Side-chain edits in a minibinder against the exodeoxyribonuclease 7 small subunit

The binder covers a long helical surface on the exodeoxyribonuclease 7 small subunit from Chloroflexota, where leucines, valines, alanines and tyrosines lie among acidic residues. It is a 75-residue minibinder that lays two helices along this surface. All structures and effects on binding described here are computed, and however reasonable they seem, none has been measured.

Target sequence: MTAQSPVESYEHLYARLQEVVARLEAGELPLEETLQLYEQGVRLAAECQRLLDAAELRVRQLSAVDPGIDLFA

Starting binder sequence: RRRRRRRRRRYRRALRRIIARFIRILKRYKKRLEEEIRRVEGSGGGDPELLKVLKRLERAFDRYISELEEILEEV

The predicted pose of the binder on its target:
């Protein structure tokens, strides 16, 4: 599983969040679809935050054992 | 060393900005929804099923705005 970099996962989810927000901003969706996009967007934002926090925690742990490792490098 | 720390700060700033924009969009829709609810209630004898749907949607927007505001505070 070589594609599990937190940066790659974060950028993927952030791009999806940008798409959700853009669709909502356009404002031409049925009411039910709009609600589903809002819920999806909230989940994407929470996941983006969790990935950034997890990457910072992992850097701190790796720096204690192997200084110089930076998952966002 | 500074370049890596600047990149993480950039990611957090970008995330804060998109979340703040999302909150503004939700608040705009909520305001329009509140106006529609008042219109339906004020006309007297409006469709009660429509009013139930509108009020459920208003509560959903409130939940989403609150959740996004909490995320924004933690980012």
């Amino acid at each position: 599983m070589t594609a599990q970099s937190p940066v790659e996962s974060y950028e993927h989810l952030y791009a999806r969040l940008q798409e959700v927000v853009a669709r909502l901003e356009a404002g031409e969706l049925p009411l039910e679809e709009t609600l589903q996009l809002y819920e999806q967007g909230v989940r994407l934002a929470a996941e983006c935050q969790r990935l950034l926090d997890a990457a910072e925690l992992r850097v701190r742990q790796l720096s204690a054992v192997d200084p110089g490792i930076d998952l966002f490098a | 060393r500074r370049r890596r720390r600047r990149r993480r700060r950039r990611y957090r700033r970008a995330l804060r900005r998109i979340i703040a924009r999302f909150i503004r969009i939700l608040k705009r829709y909520k305001k329009r929804l509140e106006e529609e609810i008042r219109r339906v209630e004020g006309s007297g004898g409006g469709d009660p099923e429509l009013l139930k749907v509108l009020k459920r949607l208003e509560r959903a927007f409130d939940r989403y705005i609150s959740e996004l505001e909490e995320i924004l505070e933690e980012v």

Each candidate is made from, and compared with, the current lead, which is initially the starting design.

Changing tyrosine 11 to histidine together with phenylalanine 22 to tryptophan is predicted to be very harmful. In the binder's first helix, Tyr11 touches target Val7, Tyr10, Leu52 and Phe72 and hydrogen-bonds to Glu11, while binder Phe22 sits among target Val21, Leu24, Tyr38, Gly41 and Val42. The candidate cannot be placed reliably on the target. Tryptophan may crowd its site, or histidine may cover too little surface, but the effects cannot be separated.

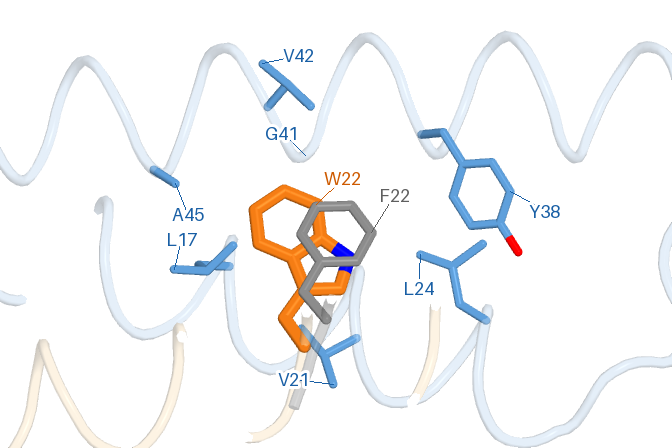
Phenylalanine 22 to tryptophan, with the old side chain gray, the new one orange and target residues, including Val21, Tyr38 and Val42, blue. Each close-up shows one of several predicted models, with close polar atoms joined by dashes; a bond that most other predictions lack is treated as absent in the text.

Isoleucine 18 to phenylalanine is expected to hurt. The isoleucine, in the first helix, fits against target Tyr14, Leu17 and Val21, and its replacement leaves no dependable model of the complex. The rigid ring is perhaps too large for this nonpolar patch.

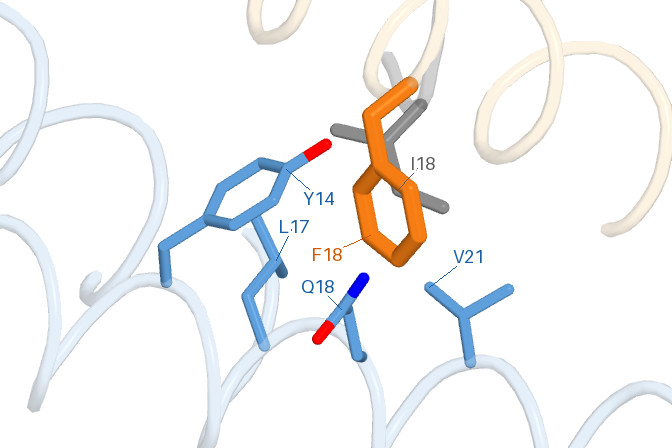
Isoleucine 18 to phenylalanine, with target Tyr14, Leu17 and Val21.

Further along that helix, isoleucine 25 to leucine is predicted to be harmless, with no gain, and is not kept. Both isomers rest against target Leu24 and Glu25, consistent with their similar size and chemistry, although binder Arg21 loses contact with target Val21.

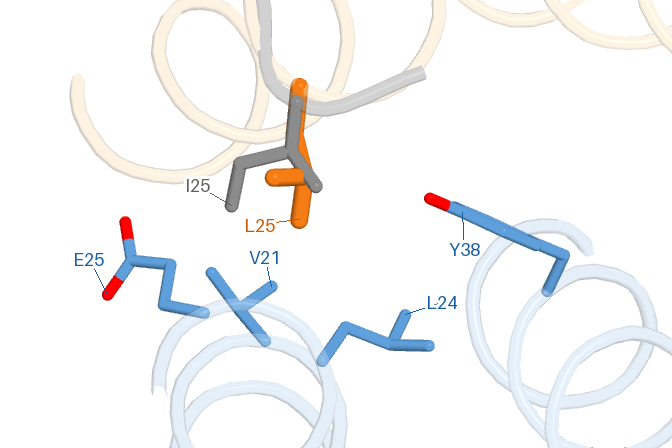
Isoleucine 25 to leucine, with target Leu24 and Glu25.

Leucine 15 to valine is expected to hurt badly. From the first helix, the leucine reaches target Tyr14, Cys48 and Gln49, whereas the valine candidate finds no convincing placement. Valine's shorter reach and weaker preference for helices could both contribute.

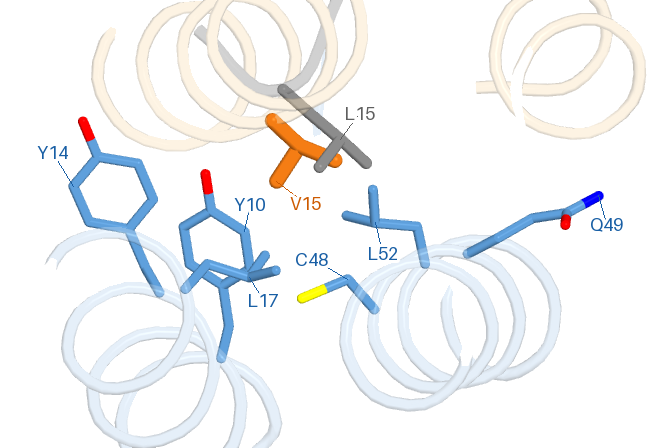
Leucine 15 to valine, with target Tyr14, Cys48 and Gln49.

Pairing tyrosine 11 to arginine with tyrosine 64 to histidine is predicted to be neutral, and neither is retained. Binder Arg11 still meets target Tyr10 and Leu52 and forms a salt bridge with Glu11, which may offset the loss of target Val7 and Phe72. On the binder's second helix, His64 preserves the tyrosine's contacts with target Tyr38, Glu39 and Val42.

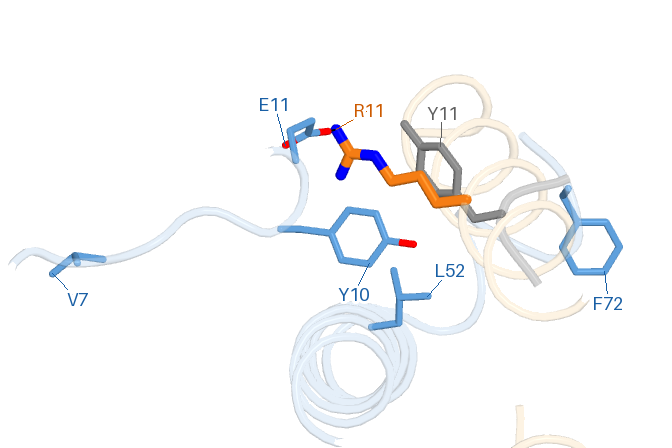
Tyrosine 11 to arginine, with target Tyr10, Glu11 and Leu52.

Glutamate 74 to aspartate is expected neither to help nor to hurt, so the current lead stands. At the end of the second helix, the shorter acid gives up a hydrogen bond to target Gln49, and binder Arg12 also loses its salt bridge to target Glu56. Neither link appears essential.

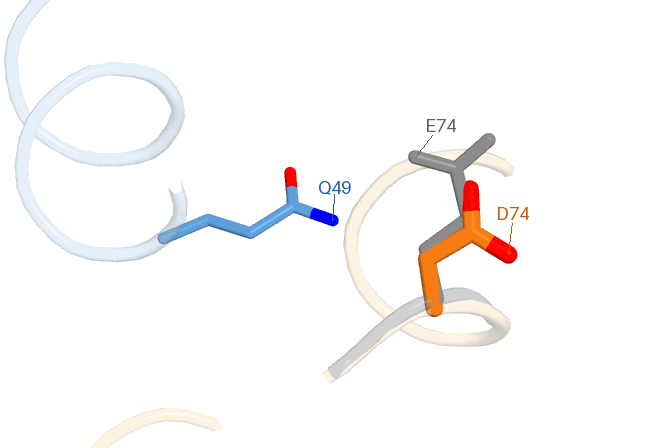
Glutamate 74 to aspartate, with target Gln49.

Arginine 7 to lysine is predicted to be harmless but no better, and is dropped. The arginine, early in the first helix, only grazes target Phe72 and Ala73. Lysine keeps the charge and a faint contact with the same phenylalanine.

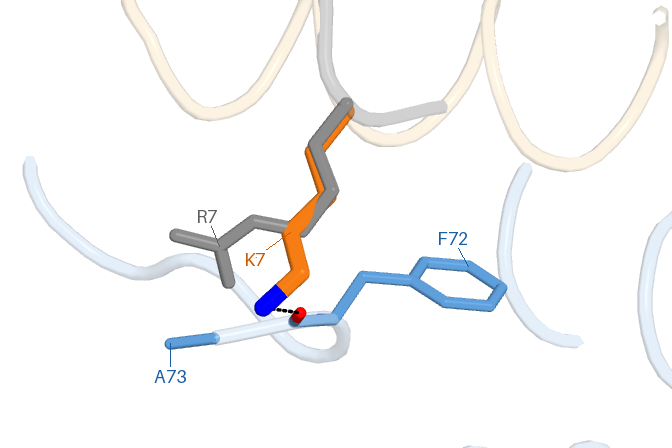
Arginine 7 to lysine, with target Phe72 and Ala73.

In the second helix, alanine 60 to arginine is predicted to be helpful, and this candidate becomes the current lead. Either residue merely brushes target Leu35, so the contacts do not explain the gain. Attraction to the nearby target Glu39 is one possibility.

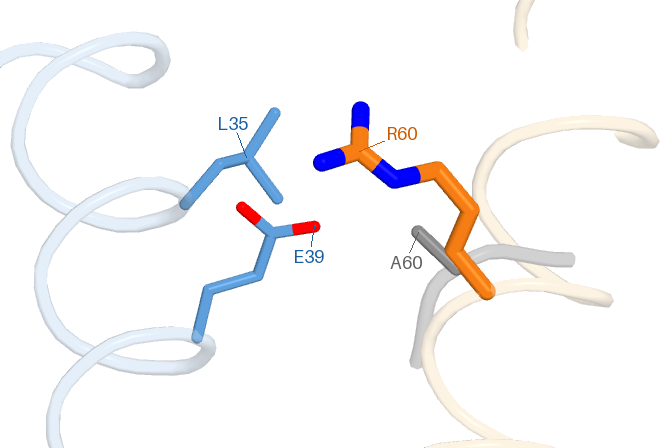
Alanine 60 to arginine, with target Leu35 and Glu39.

Arginine 8 to isoleucine is expected to help greatly and is carried forward. In the current lead, this first-helix arginine forms a salt bridge with target Glu56, while isoleucine instead nestles against target Ala55 and Glu56. A compact nonpolar group may bury this surface better than a flexible, charged one. Elsewhere, binder Arg4 meets target Val59, binder Arg5 hydrogen-bonds to target Ser63, and binder Arg60 gains a salt bridge to target Glu39.

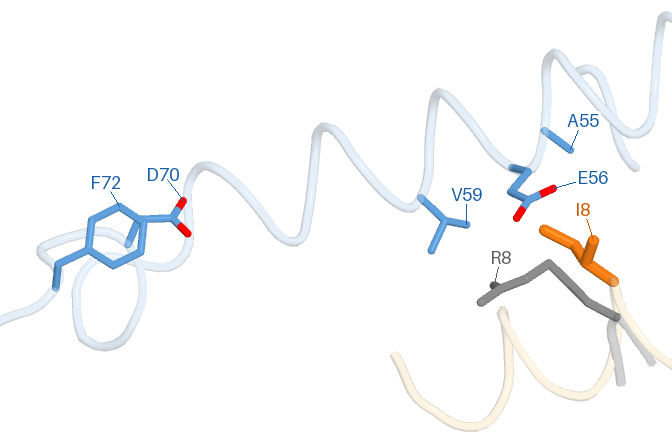
Arginine 8 to isoleucine, with target Ala55, Glu56 and Val59.

Leucine 15 to valine, now made alongside binder Ile8 and Arg60, is predicted to be harmful. The leucine here contacts target Cys48 and Leu52, and valine keeps the cysteine but trades Leu52 for target Tyr10. A new hydrogen bond from binder Arg12 to the backbone of target Leu52 does not make up the difference. The setback in both backgrounds suggests that leucine's length or shape matters.

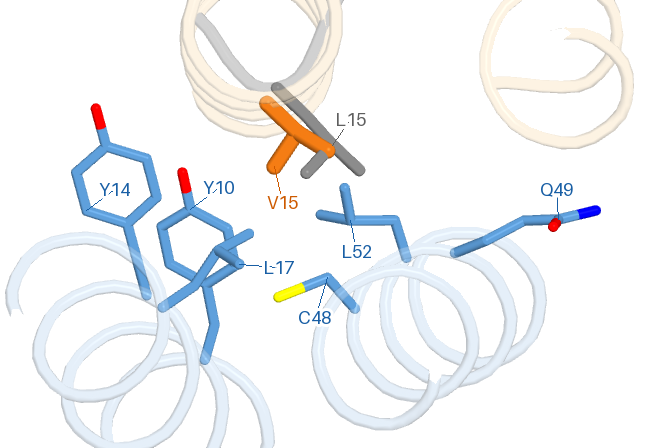
Leucine 15 to valine, with target Tyr10, Cys48 and Leu52.

Together, isoleucine 25 to leucine and leucine 26 to alanine are expected to help, and both enter the current lead. Binder Leu25 stays against target Leu24 and Glu25 and adds a backbone hydrogen bond to target Tyr38, which binder Ala26 still touches. The smaller alanine may let that tyrosine approach the binder's backbone. Leucine 25 alone is neutral in the starting design, but alanine 26 is not tested alone, so the credit belongs to the pair.

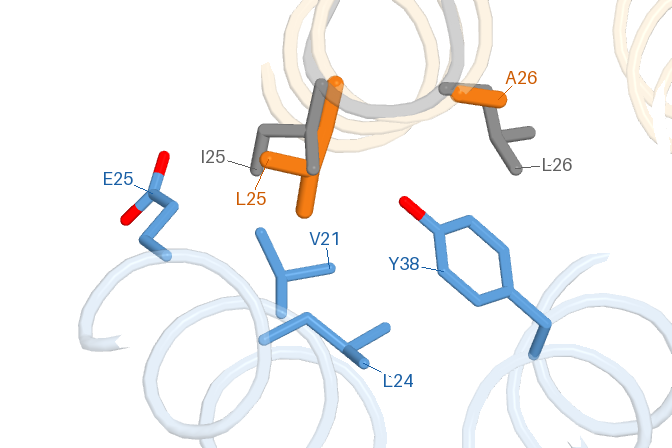
Isoleucine 25 to leucine and leucine 26 to alanine, with target Leu24, Glu25 and Tyr38.

Tyrosine 29 to glycine is predicted to be neutral and is not adopted. The tyrosine, late in the first helix, leans on target Thr34, while glycine makes no lasting contact. This part of the interface seems to contribute little.

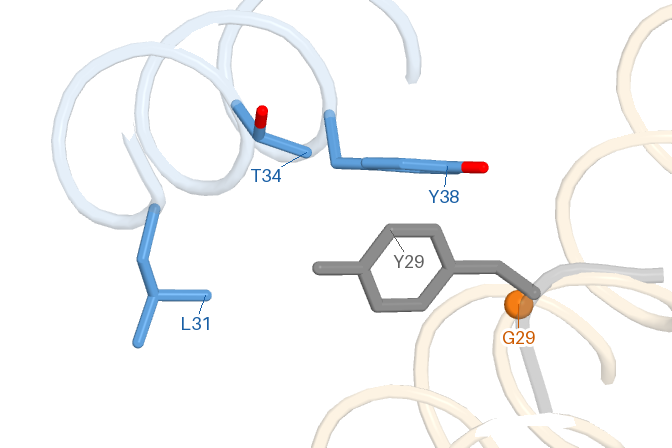
Tyrosine 29 to glycine, with target Leu31, Thr34 and Tyr38.

At the binder's amino terminus, arginine 1 to lysine is expected to make little difference, and arginine stays. Glancing contacts with target Asp66 and Pro67 give way to equally light ones with Val59 and Ser63, as might be expected of a loose chain end.

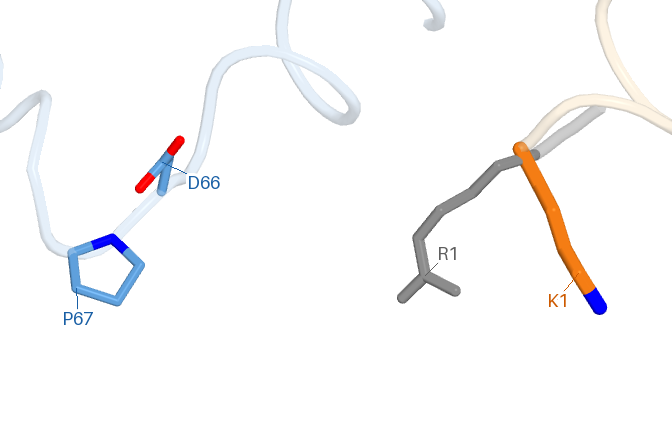
Arginine 1 to lysine, with target Asp66 and Pro67.

Arginine 4 to methionine is predicted to be harmless, without displacing the current lead. Both side chains lie against target Val59, suggesting that this first-helix contact depends on a long chain more than on charge. Binder Arg7 gains a salt bridge to target Glu11, while binder Ile8 loses target Val59.

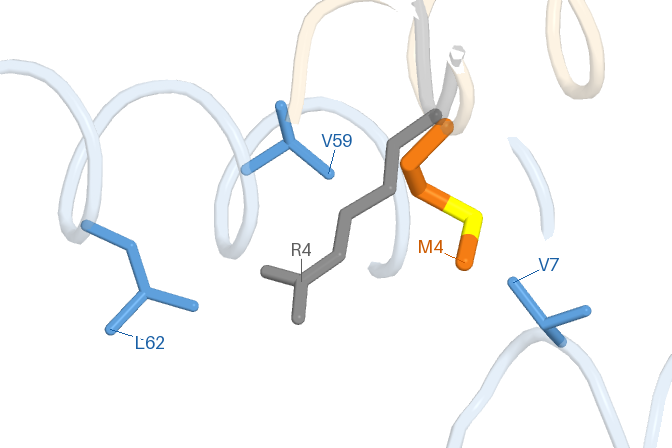
Arginine 4 to methionine, with target Val7, Val59 and Leu62.

Phenylalanine 22 to alanine is expected neither to help nor to hurt, and is set aside. The ring's broad packing against target Val21, Leu24, Tyr38, Gly41 and Val42 disappears, replaced by a backbone hydrogen bond to that tyrosine, while binder Leu25 loses its own such bond. New contacts from binder Tyr29 to target Tyr38 and from binder Tyr64 to target Leu35 may compensate. A residue with extensive contacts is therefore not necessarily indispensable.

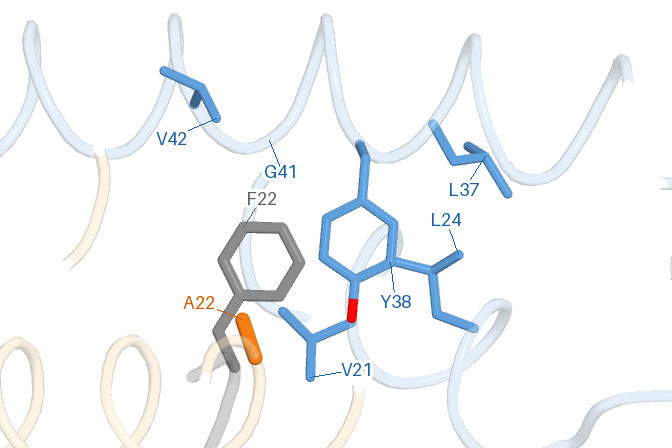
Phenylalanine 22 to alanine, with target Val21, Leu24, Tyr38 and Val42.

Alanine 14 to tryptophan is predicted to be neutral, and the alanine remains. Both touch target Tyr14 from the first helix, but with tryptophan present, binder Leu15 loses its contact with that ring. The extra bulk may simply exchange one contact for another.

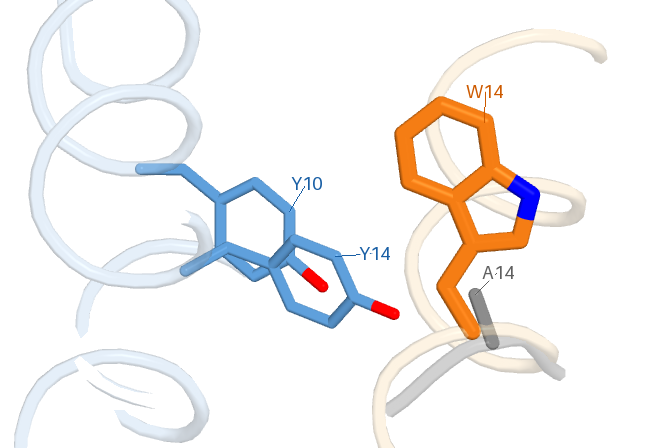
Alanine 14 to tryptophan, with target Tyr10 and Tyr14.

Tyrosine 11 to lysine is predicted to be harmless, with no advantage, and is not taken up. Lysine retains the backbone hydrogen bond to target Tyr10 and the packing against Tyr10 and Leu52, and it engages target Glu11 through a salt bridge. Like arginine, it offers a hydrocarbon stem and a polar tip, which may be enough to stand in for tyrosine.

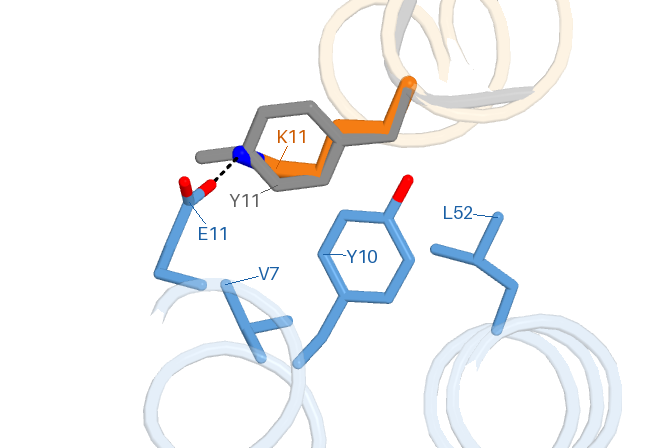
Tyrosine 11 to lysine, with target Tyr10, Glu11 and Leu52.

The best design overall carries arginine 8 to isoleucine, isoleucine 25 to leucine, leucine 26 to alanine and alanine 60 to arginine. Together these edits are expected to help greatly relative to the start, and the interface is modelled with confidence.

Final binder sequence: RRRRRRRIRRYRRALRRIIARFIRLAKRYKKRLEEEIRRVEGSGGGDPELLKVLKRLERRFDRYISELEEILEEV

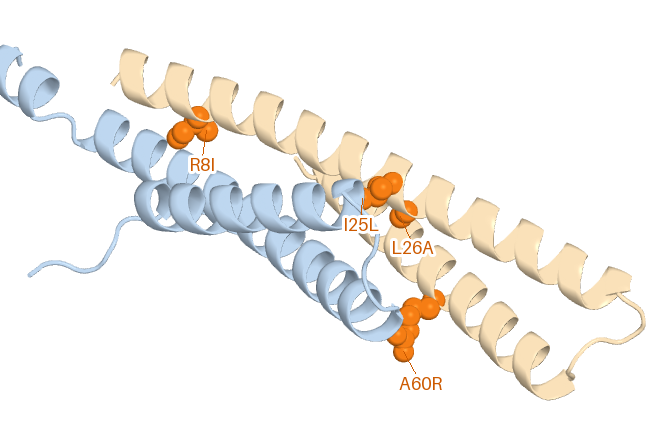
The final complex, with the target pale blue, the binder pale orange and the side chains that differ from the start as orange spheres.

Against this target, the predictions favor a first helix with well-fitted aliphatic side chains: isoleucine at binder position 8 against target Ala55, Glu56 and Val59, leucine at 15 against target Cys48 and Leu52, and isoleucine at 18 against target Tyr14, Leu17 and Val21. They also favor the binder pair Leu25 and Ala26 beside target Tyr38, and binder Arg60 near target Leu35 and Glu39. Binder position 11 accepts tyrosine or a long basic residue that reaches target Glu11. On the second helix, binder Leu57, Phe61, Tyr64, Leu68 and Ile71 cover the target from Leu31 to Gln49, although their preferences are largely untested.

The substitutions tried at binder positions 1, 4, 7, 14, 29 and 74 bring no predicted benefit, and position 22 tolerates alanine despite its central location. What the predictions disfavor is valine at 15, phenylalanine at 18, and the combination of histidine at 11 with tryptophan at 22.